The target is an antibiotic biosynthesis monooxygenase from Colwelliaceae.

Target sequence: MKSALLSIVLLLVTTYVQATPTNNKQVRESMKFGMQAVLIAAEGKGDELANFMLEASETVSKMDGCILYLVQQSLIDNSKVLVTELWDNKESHAASLTNEAVRAIIMKAKPIIIGMDHNPAKYIGGHGI

Starting nanobody, numbered sequentially along its chain: EVQLVESGGGVVQPGGSLRLSCVASRIDIAGGDIAWYRQTPGNQRDWLATIYFFGLIRYADSVKGRFTVSRDNAKNTVYLQMNSLRPEDTALYYCRDEIYDYWGQGTLVTVSS

Structure prediction before any mutation:
Amino acid sequence: MKSALLSIVLLLVTTYVQATPTNNKQVRESMKFGMQAVLIAAEGKGDELANFMLEASETVSKMDGCILYLVQQSLIDNSKVLVTELWDNKESHAASLTNEAVRAIIMKAKPIIIGMDHNPAKYIGGHGI
Amino acid sequence: EVQLVESGGGVVQPGGSLRLSCVASRIDIAGGDIAWYRQTPGNQRDWLATIYFFGLIRYADSVKGRFTVSRDNAKNTVYLQMNSLRPEDTALYYCRDEIYDYWGQGTLVTVSS
Repeated sequence: MKSALLSIVLLLVTTYVQATPTNNKQVRESMKFGMQAVLIAAEGKGDELANFMLEASETVSKMDGCILYLVQQSLIDNSKVLVTELWDNKESHAASLTNEAVRAIIMKAKPIIIGMDHNPAKYIGGHGI
Repeated sequence: EVQLVESGGGVVQPGGSLRLSCVASRIDIAGGDIAWYRQTPGNQRDWLATIYFFGLIRYADSVKGRFTVSRDNAKNTVYLQMNSLRPEDTALYYCRDEIYDYWGQGTLVTVSS
């Protein structure tokens, strides 16, 4: 008496397919982004440029990702307006440069600006924030 | 990845003209300070011109009056128009984002008879 017990166990292998994010806005590992900028005014226009930059700071300081936006004027050469910035990331800083309200203020200052230097920086740490 | 790609280099006779292009990707050129540099073998890169995000343009004295920078935001491109070319303008030409320190790979300009 031959009993063939052929148990076909149908193994349903559910492969877990981890969906790659279809919205490939990468979650960026944030490093805080610093900027030291120097704007150079035309002769005798340092105070006027400083006031334009202070006006710009009121808009920029409310932008997403702005941690710090300080306007200073050099005591040695008052044609130099110094802007110290800290941002959540580089992309937030870049958005400030294409922001229409910020651009409108800078465009008013354009006739008295003769140069601008940027020094992008990695935030290391410190006091005040 | 941000990329800057130069093109329009080539061989031209003295007194000729070339227009170089710097096409940006993954960065909005409208918010950029874009500069042109050139380099000869064994030398440091020389600054030629900068167009600032607010539209100011500055030139090095060596090229003022012969070279002109322009920007087309719709094409995300900066141009360098080079006129009255001289043999000493022979170099590898680079564009650079001066805010974030991105460089292109360069385009070769050769000015010779």

All structures and binding outcomes here were computed, and none was measured in an assay.

## Candidate 1: D33K+Y102I

As a result of D33K+Y102I, predicted affinity was lost. In the binder's CDR1, Lys33 kept the hydrogen bond that Asp33 had made to target His118, lay against that ring and also bonded to the target's Met116 backbone. In CDR3, Ile102 lacked the hydroxyl of Tyr102 and lost its hydrogen bond to target Lys90. That loss or the charge reversal may have outweighed the new contacts. The starting nanobody remained the working design.

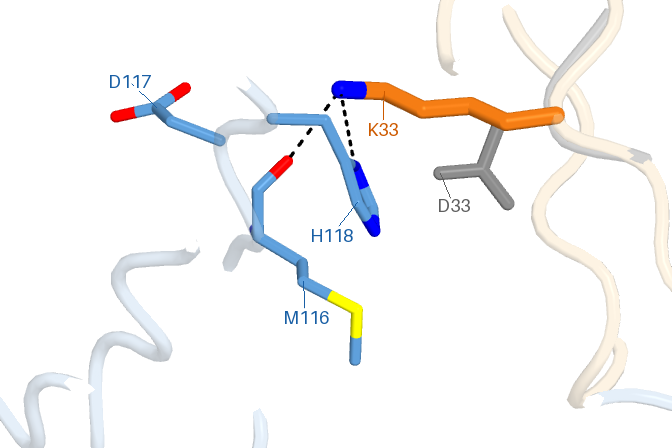
D33K beside target Met116, Asp117 and His118, with the old side chain gray, the new one orange and target residues blue. Only one of the repeated predictions is pictured each time, with dashes for its possible hydrogen bonds; a bond that most other predictions lack is treated as absent in the text.

## Candidate 2: L56V+Y100V

L56V+Y100V seemed to hurt modelled binding badly. The binder's Tyr100, in CDR3, had nestled against target Phe33, Lys90, His93 and Ala94, hydrogen-bonding to His93 and the Ala94 backbone. Valine, short and without a hydroxyl, only grazed Lys90 and Ala94. In CDR2, shortening Leu56 gave up contact with target Ile114. Both losses probably mattered, and the pair was dropped.

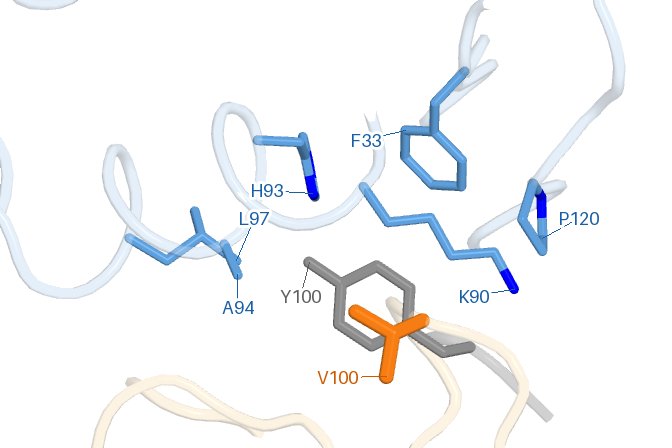
Y100V among target Phe33, Lys90, His93, Ala94, Leu97 and Pro120.

## Candidate 3: F54Y+L56I

For predicted binding, F54Y+L56I was detrimental. The binder's Phe54, in CDR2, had rested against target Ile106, Lys110, Ile113 and Met116. Tyr54 kept all but Lys110, while Ile56 shifted from target Ile114 to Ile113. A hydroxyl may be unwelcome on this largely hydrophobic patch, and isoleucine's earlier branching may fit less well. Neither replacement was kept.

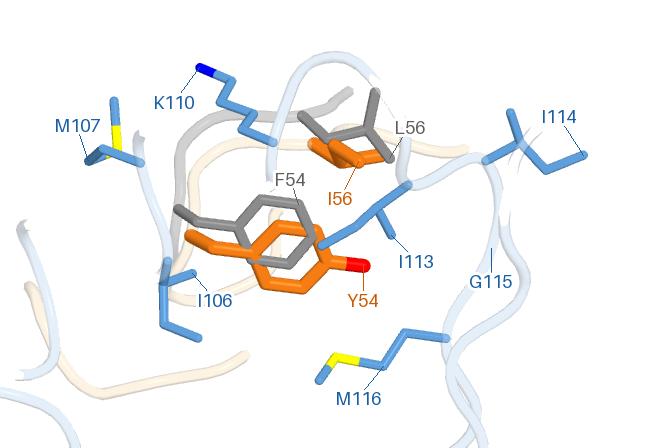
F54Y+L56I facing the target from Ile106 to Met116.

## Candidate 4: A30R+Y52F

With A30R+Y52F, computed association was favored over that of the working design. Binder Ala30, in CDR1, had offered a backbone hydrogen bond to target Arg103. Arg30 preserved it and added a salt bridge to Glu100 in the target's helical region, despite approaching the like charge of Arg103. In CDR2, Phe52 lay against target Met116 as tyrosine had, and binder Arg58 gained a bond to the target's Ile114 backbone. The salt bridge was a plausible contributor, though untested alone. Both replacements entered the working design.

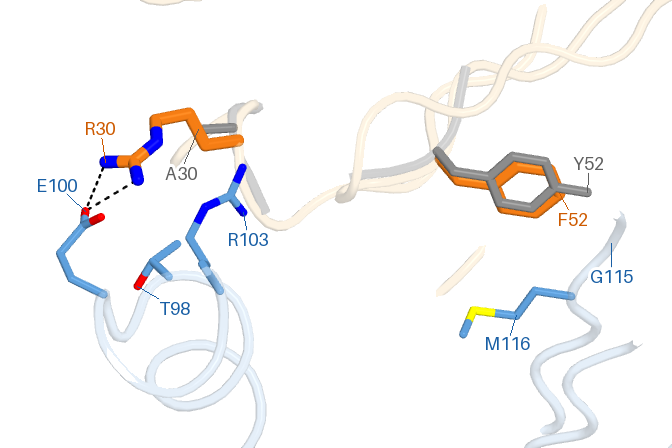
A30R+Y52F near target Thr98, Glu100, Arg103, Gly115 and Met116.

## Candidate 5: G31A+D33T

G31A+D33T brought a gain in predicted affinity. Binder Gly31 had only skimmed the target, whereas alanine's methyl group settled against the helix at Ala94 and Leu97. Thr33 exchanged aspartate's hydrogen bond for close contact with target His118. Binder Ile99 also reached target Met35, although binder Phe53 lost some contacts. Small, uncharged side chains appeared to fit here, and both were carried forward.

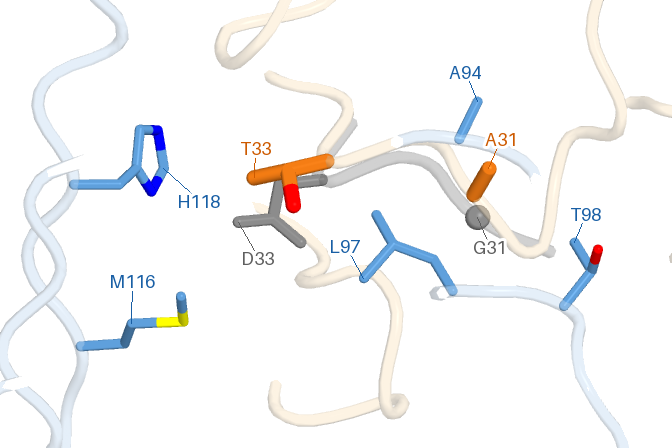
G31A+D33T beside target Ala94, Leu97, Thr98, Met116 and His118.

## Candidate 6: R30F+F54Y

R30F+F54Y seemed to weaken modelled binding sharply. Binder Phe30 leaned on target Arg103, Ile106 and Met107 but could not form the salt bridge to Glu100. Tyr54 left target Ile106 and bonded to the Met116 backbone, while binder Asp28 paired with target Arg103. These new polar contacts apparently could not offset the losses, and the working design stood.

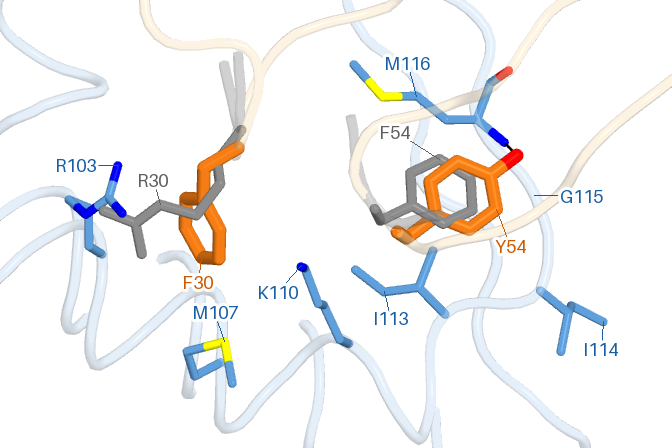
R30F+F54Y near target Arg103, Met107 and Ile113 to Met116, with the old binder laid onto the new pose.

## Candidate 7: R30K+T33I

R30K+T33I was detrimental to computed binding. Binder Lys30 kept the positive charge but missed target Glu100, which arginine's longer side chain had reached. The bulkier Ile33 touched target Met116 as well as His118, yet the binder's Ala31 lost target Ala94 and its Ile99 lost Met35. The extra bulk may have unsettled its neighbors. The candidate was set aside.

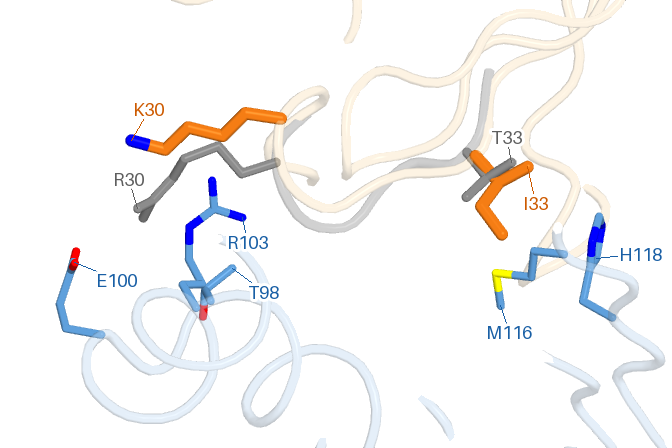
R30K+T33I near target Thr98, Glu100, Arg103, Met116 and His118.

## Candidate 8: F54G+L56F

For the binder carrying F54G+L56F, predicted association was strongly disfavored relative to the working design. Glycine removed the ring that had covered target Ile106, Ile113 and Met116. Binder Phe56 reached Met116 but abandoned the target strand at Ile114 and Gly115. A ring added two positions away apparently could not stand in for Phe54, and the pair was discarded.

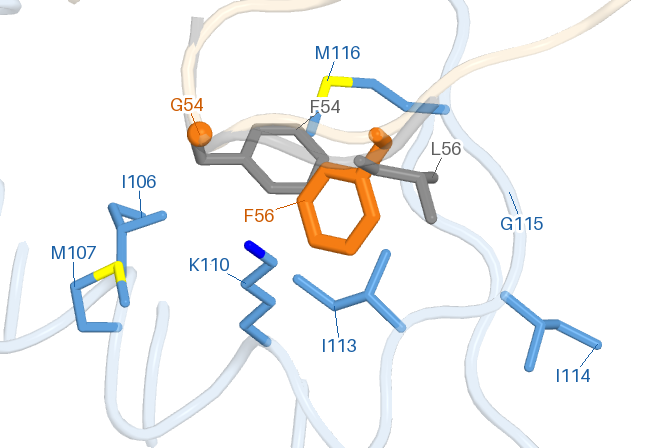
F54G+L56F facing the target from Ile106 to Met116.

## Candidate 9: R30K+Y100P

With R30K+Y100P, much predicted affinity was lost. This time binder Lys30 did form the salt bridge to target Glu100. Pro100, however, merely brushed target Lys90, giving up tyrosine's aromatic contacts and both hydrogen bonds. Since R30K had cost less alongside T33I, removing Tyr100 was probably the larger problem. The working design was unchanged.

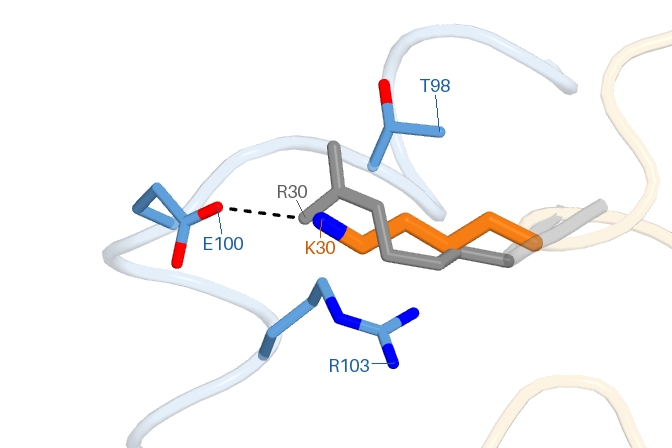
R30K beside target Thr98, Glu100 and Arg103.

## Candidate 10: F53N+L56F

F53N+L56F appeared to hurt modelled binding severely. The binder's Phe53, in CDR2, had spanned target Leu97 on the helix and Met116 on the strand, and the small, polar asparagine hardly reached either. Phe56 kept target Ile114 and Gly115 and added Met116, so the lost hydrophobic bridge seemed the likelier cause. Neither replacement was retained.

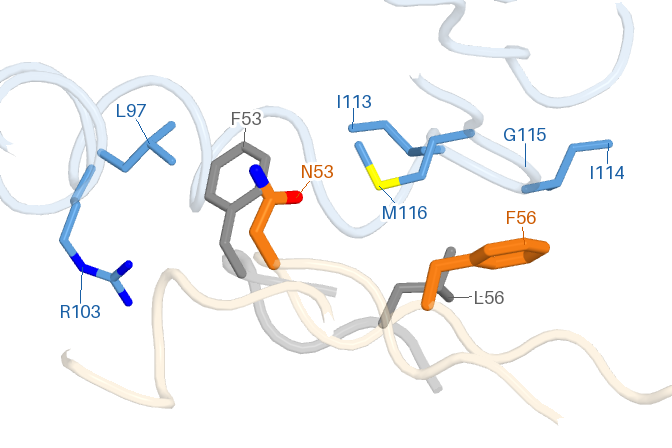
F53N+L56F near target Leu97, Arg103 and Ile113 to Met116.

## Candidate 11: T33H+L56Y

For predicted binding, T33H+L56Y was unfavorable. Binder His33 added a hydrogen bond to target His118, and Tyr56 reached target Met116 and bonded to the Ile114 backbone. Elsewhere, however, the binder's Phe53 lost target Met116, its Tyr100 lost close contact with His93, and its Arg58 lost the Ile114 bond. The larger side chains may have won contacts at their neighbors' expense. Both were dropped.

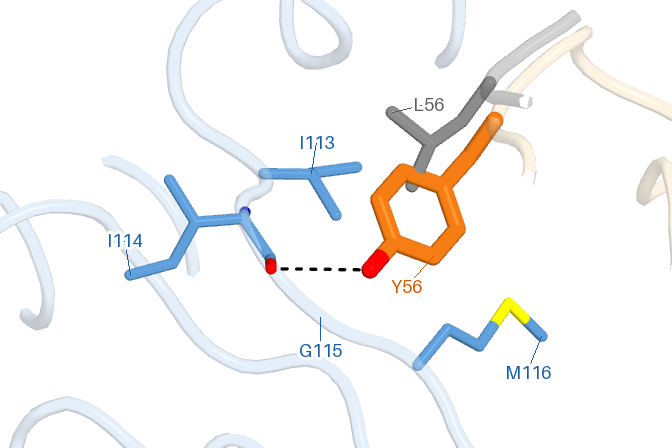
L56Y along target Ile113, Ile114, Gly115 and Met116.

## Candidate 12: D28H+F53I

With D28H+F53I, computed association fell far below that of the working design. In CDR1, binder His28 touched target Thr98 as aspartate had. Ile53 held target Leu97 but not Met116, suggesting that hydrophobicity without the ring's reach was insufficient, though removing the charge of Asp28 may also have mattered. The pair was not kept.

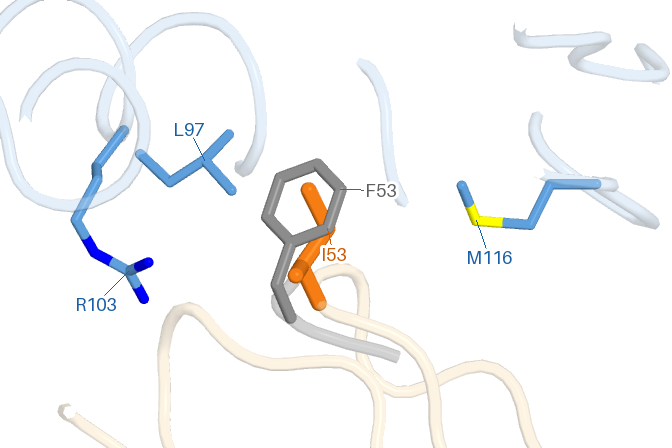
F53I near target Leu97, Arg103 and Met116.

## Candidate 13: A31M+F54E

A31M+F54E caused a large loss of predicted affinity. The complex could not be modelled reliably, so the new contacts were unknown. Methionine may have been too long for the space binder Ala31 filled beside target Ala94 and Leu97, and glutamate brought a charge to the hydrophobic site of binder Phe54. The working design stood.

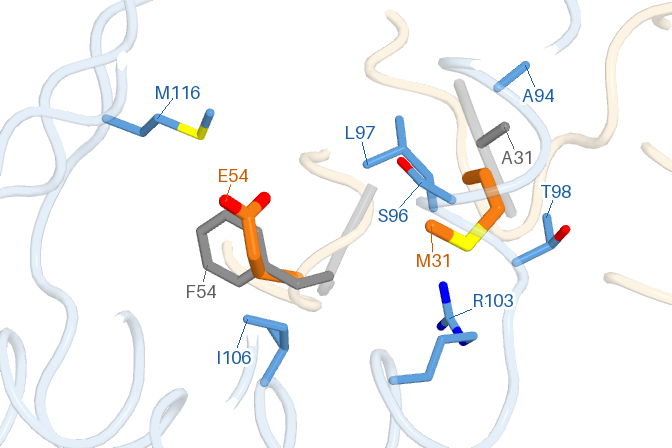
A31M+F54E laid onto the earlier design's pose, near target Ala94, Leu97, Arg103, Ile106 and Met116.

## Candidate 14: R30A+A31S

R30A+A31S seemed to hurt modelled binding. Binder Ala30 lost the salt bridge to target Glu100 and kept only a glancing contact with Arg103. Ser31 hydrogen-bonded to target Arg103 and the Leu97 backbone but left Ala94. Its bonds apparently did not repay what arginine and the methyl group had provided, and the candidate was set aside.

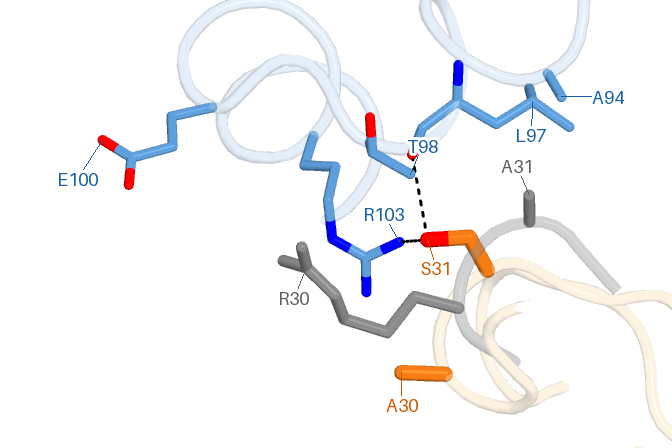
R30A+A31S beside target Ala94, Leu97, Thr98, Glu100 and Arg103.

## Candidate 15: G32L+E98L

For predicted binding, G32L+E98L was beneficial. Position 32 in CDR1 made no lasting contact with the target before or after, and Leu98 in CDR3 only grazed target His118, which glutamate had lain against. Elsewhere, binder Thr33 and Phe53 gained contacts with target His118, while binder Phe54 traded target Met116 for Lys110. The contacts did not clearly explain the gain; a change in loop shape or the removal of a charge may have helped. Both replacements joined the working design.

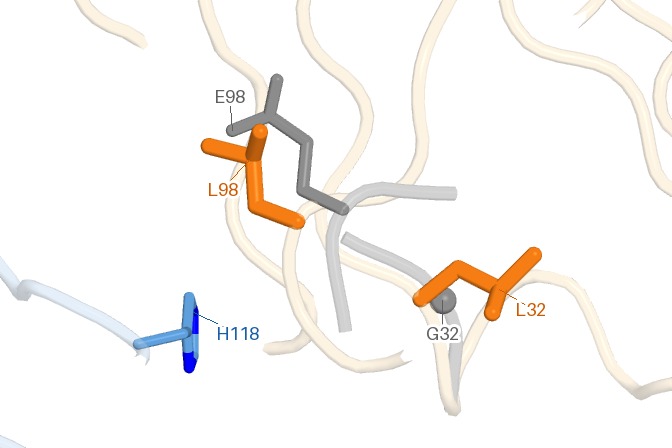
G32L+E98L with target His118.

## Candidate 16: F52Y+R58K

With F52Y+R58K, computed association was on par with the working design. Binder Tyr52 stayed against target Met116 and added a hydrogen bond to its backbone. Lys58, like the arginine by then, only skimmed target Ile114 and Gly115. Either ring seemed acceptable at position 52, and the working design was retained.

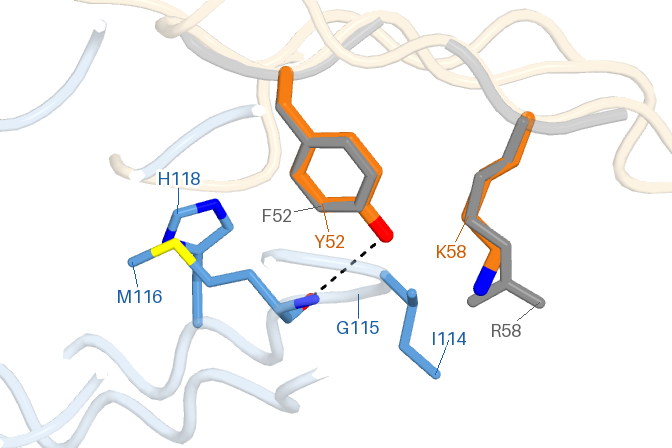
F52Y+R58K near target Ile114, Gly115, Met116 and His118.

## The resulting design

Candidate 15 was the best overall, carrying A30R+G31A+G32L+D33T+Y52F+E98L. It was predicted to bind far better than the starting nanobody, with a confidently modelled interface.

Final sequence: EVQLVESGGGVVQPGGSLRLSCVASRIDIRALTIAWYRQTPGNQRDWLATIFFFGLIRYADSVKGRFTVSRDNAKNTVYLQMNSLRPEDTALYYCRDLIYDYWGQGTLVTVSS

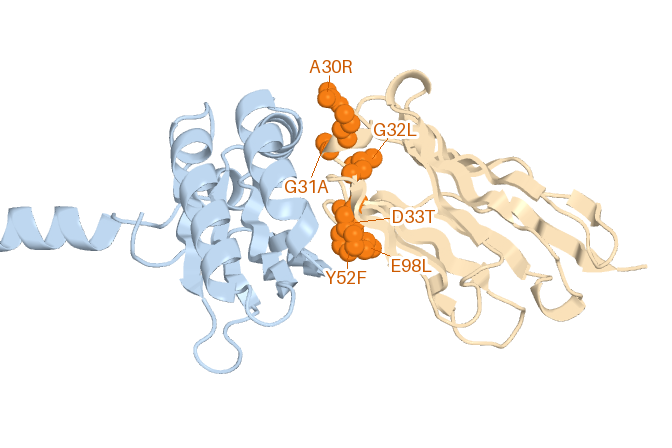
The final complex, with the target pale blue, the binder pale orange and side chains differing from the start as orange spheres.

## What the target wants

Replacements came in pairs, so each position's role was inferred. The predictions favored three aromatic anchors on the binder: Tyr100 against target Phe33, Lys90, His93 and Ala94; Phe53 spanning Leu97 and Met116; and Phe54 on Ile106, Lys110 and Ile113. Around them, they favored the binder's Arg30 paired with target Glu100, a small Ala31 against the helix, a compact Thr33 and Ile99 at target His118, and Leu56 beside target Ile113 and Ile114. Binder position 52 accepted either phenylalanine or tyrosine, and leucines at 32 and 98 helped as a pair for unclear reasons.

The predictions disfavored candidates that removed an anchor's ring, put a hydroxyl or charge at binder position 54, replaced Arg30 or Leu56, or enlarged Ala31 or Thr33. Extra hydrogen bonds repeatedly failed to improve modelled binding when established contacts were lost alongside them.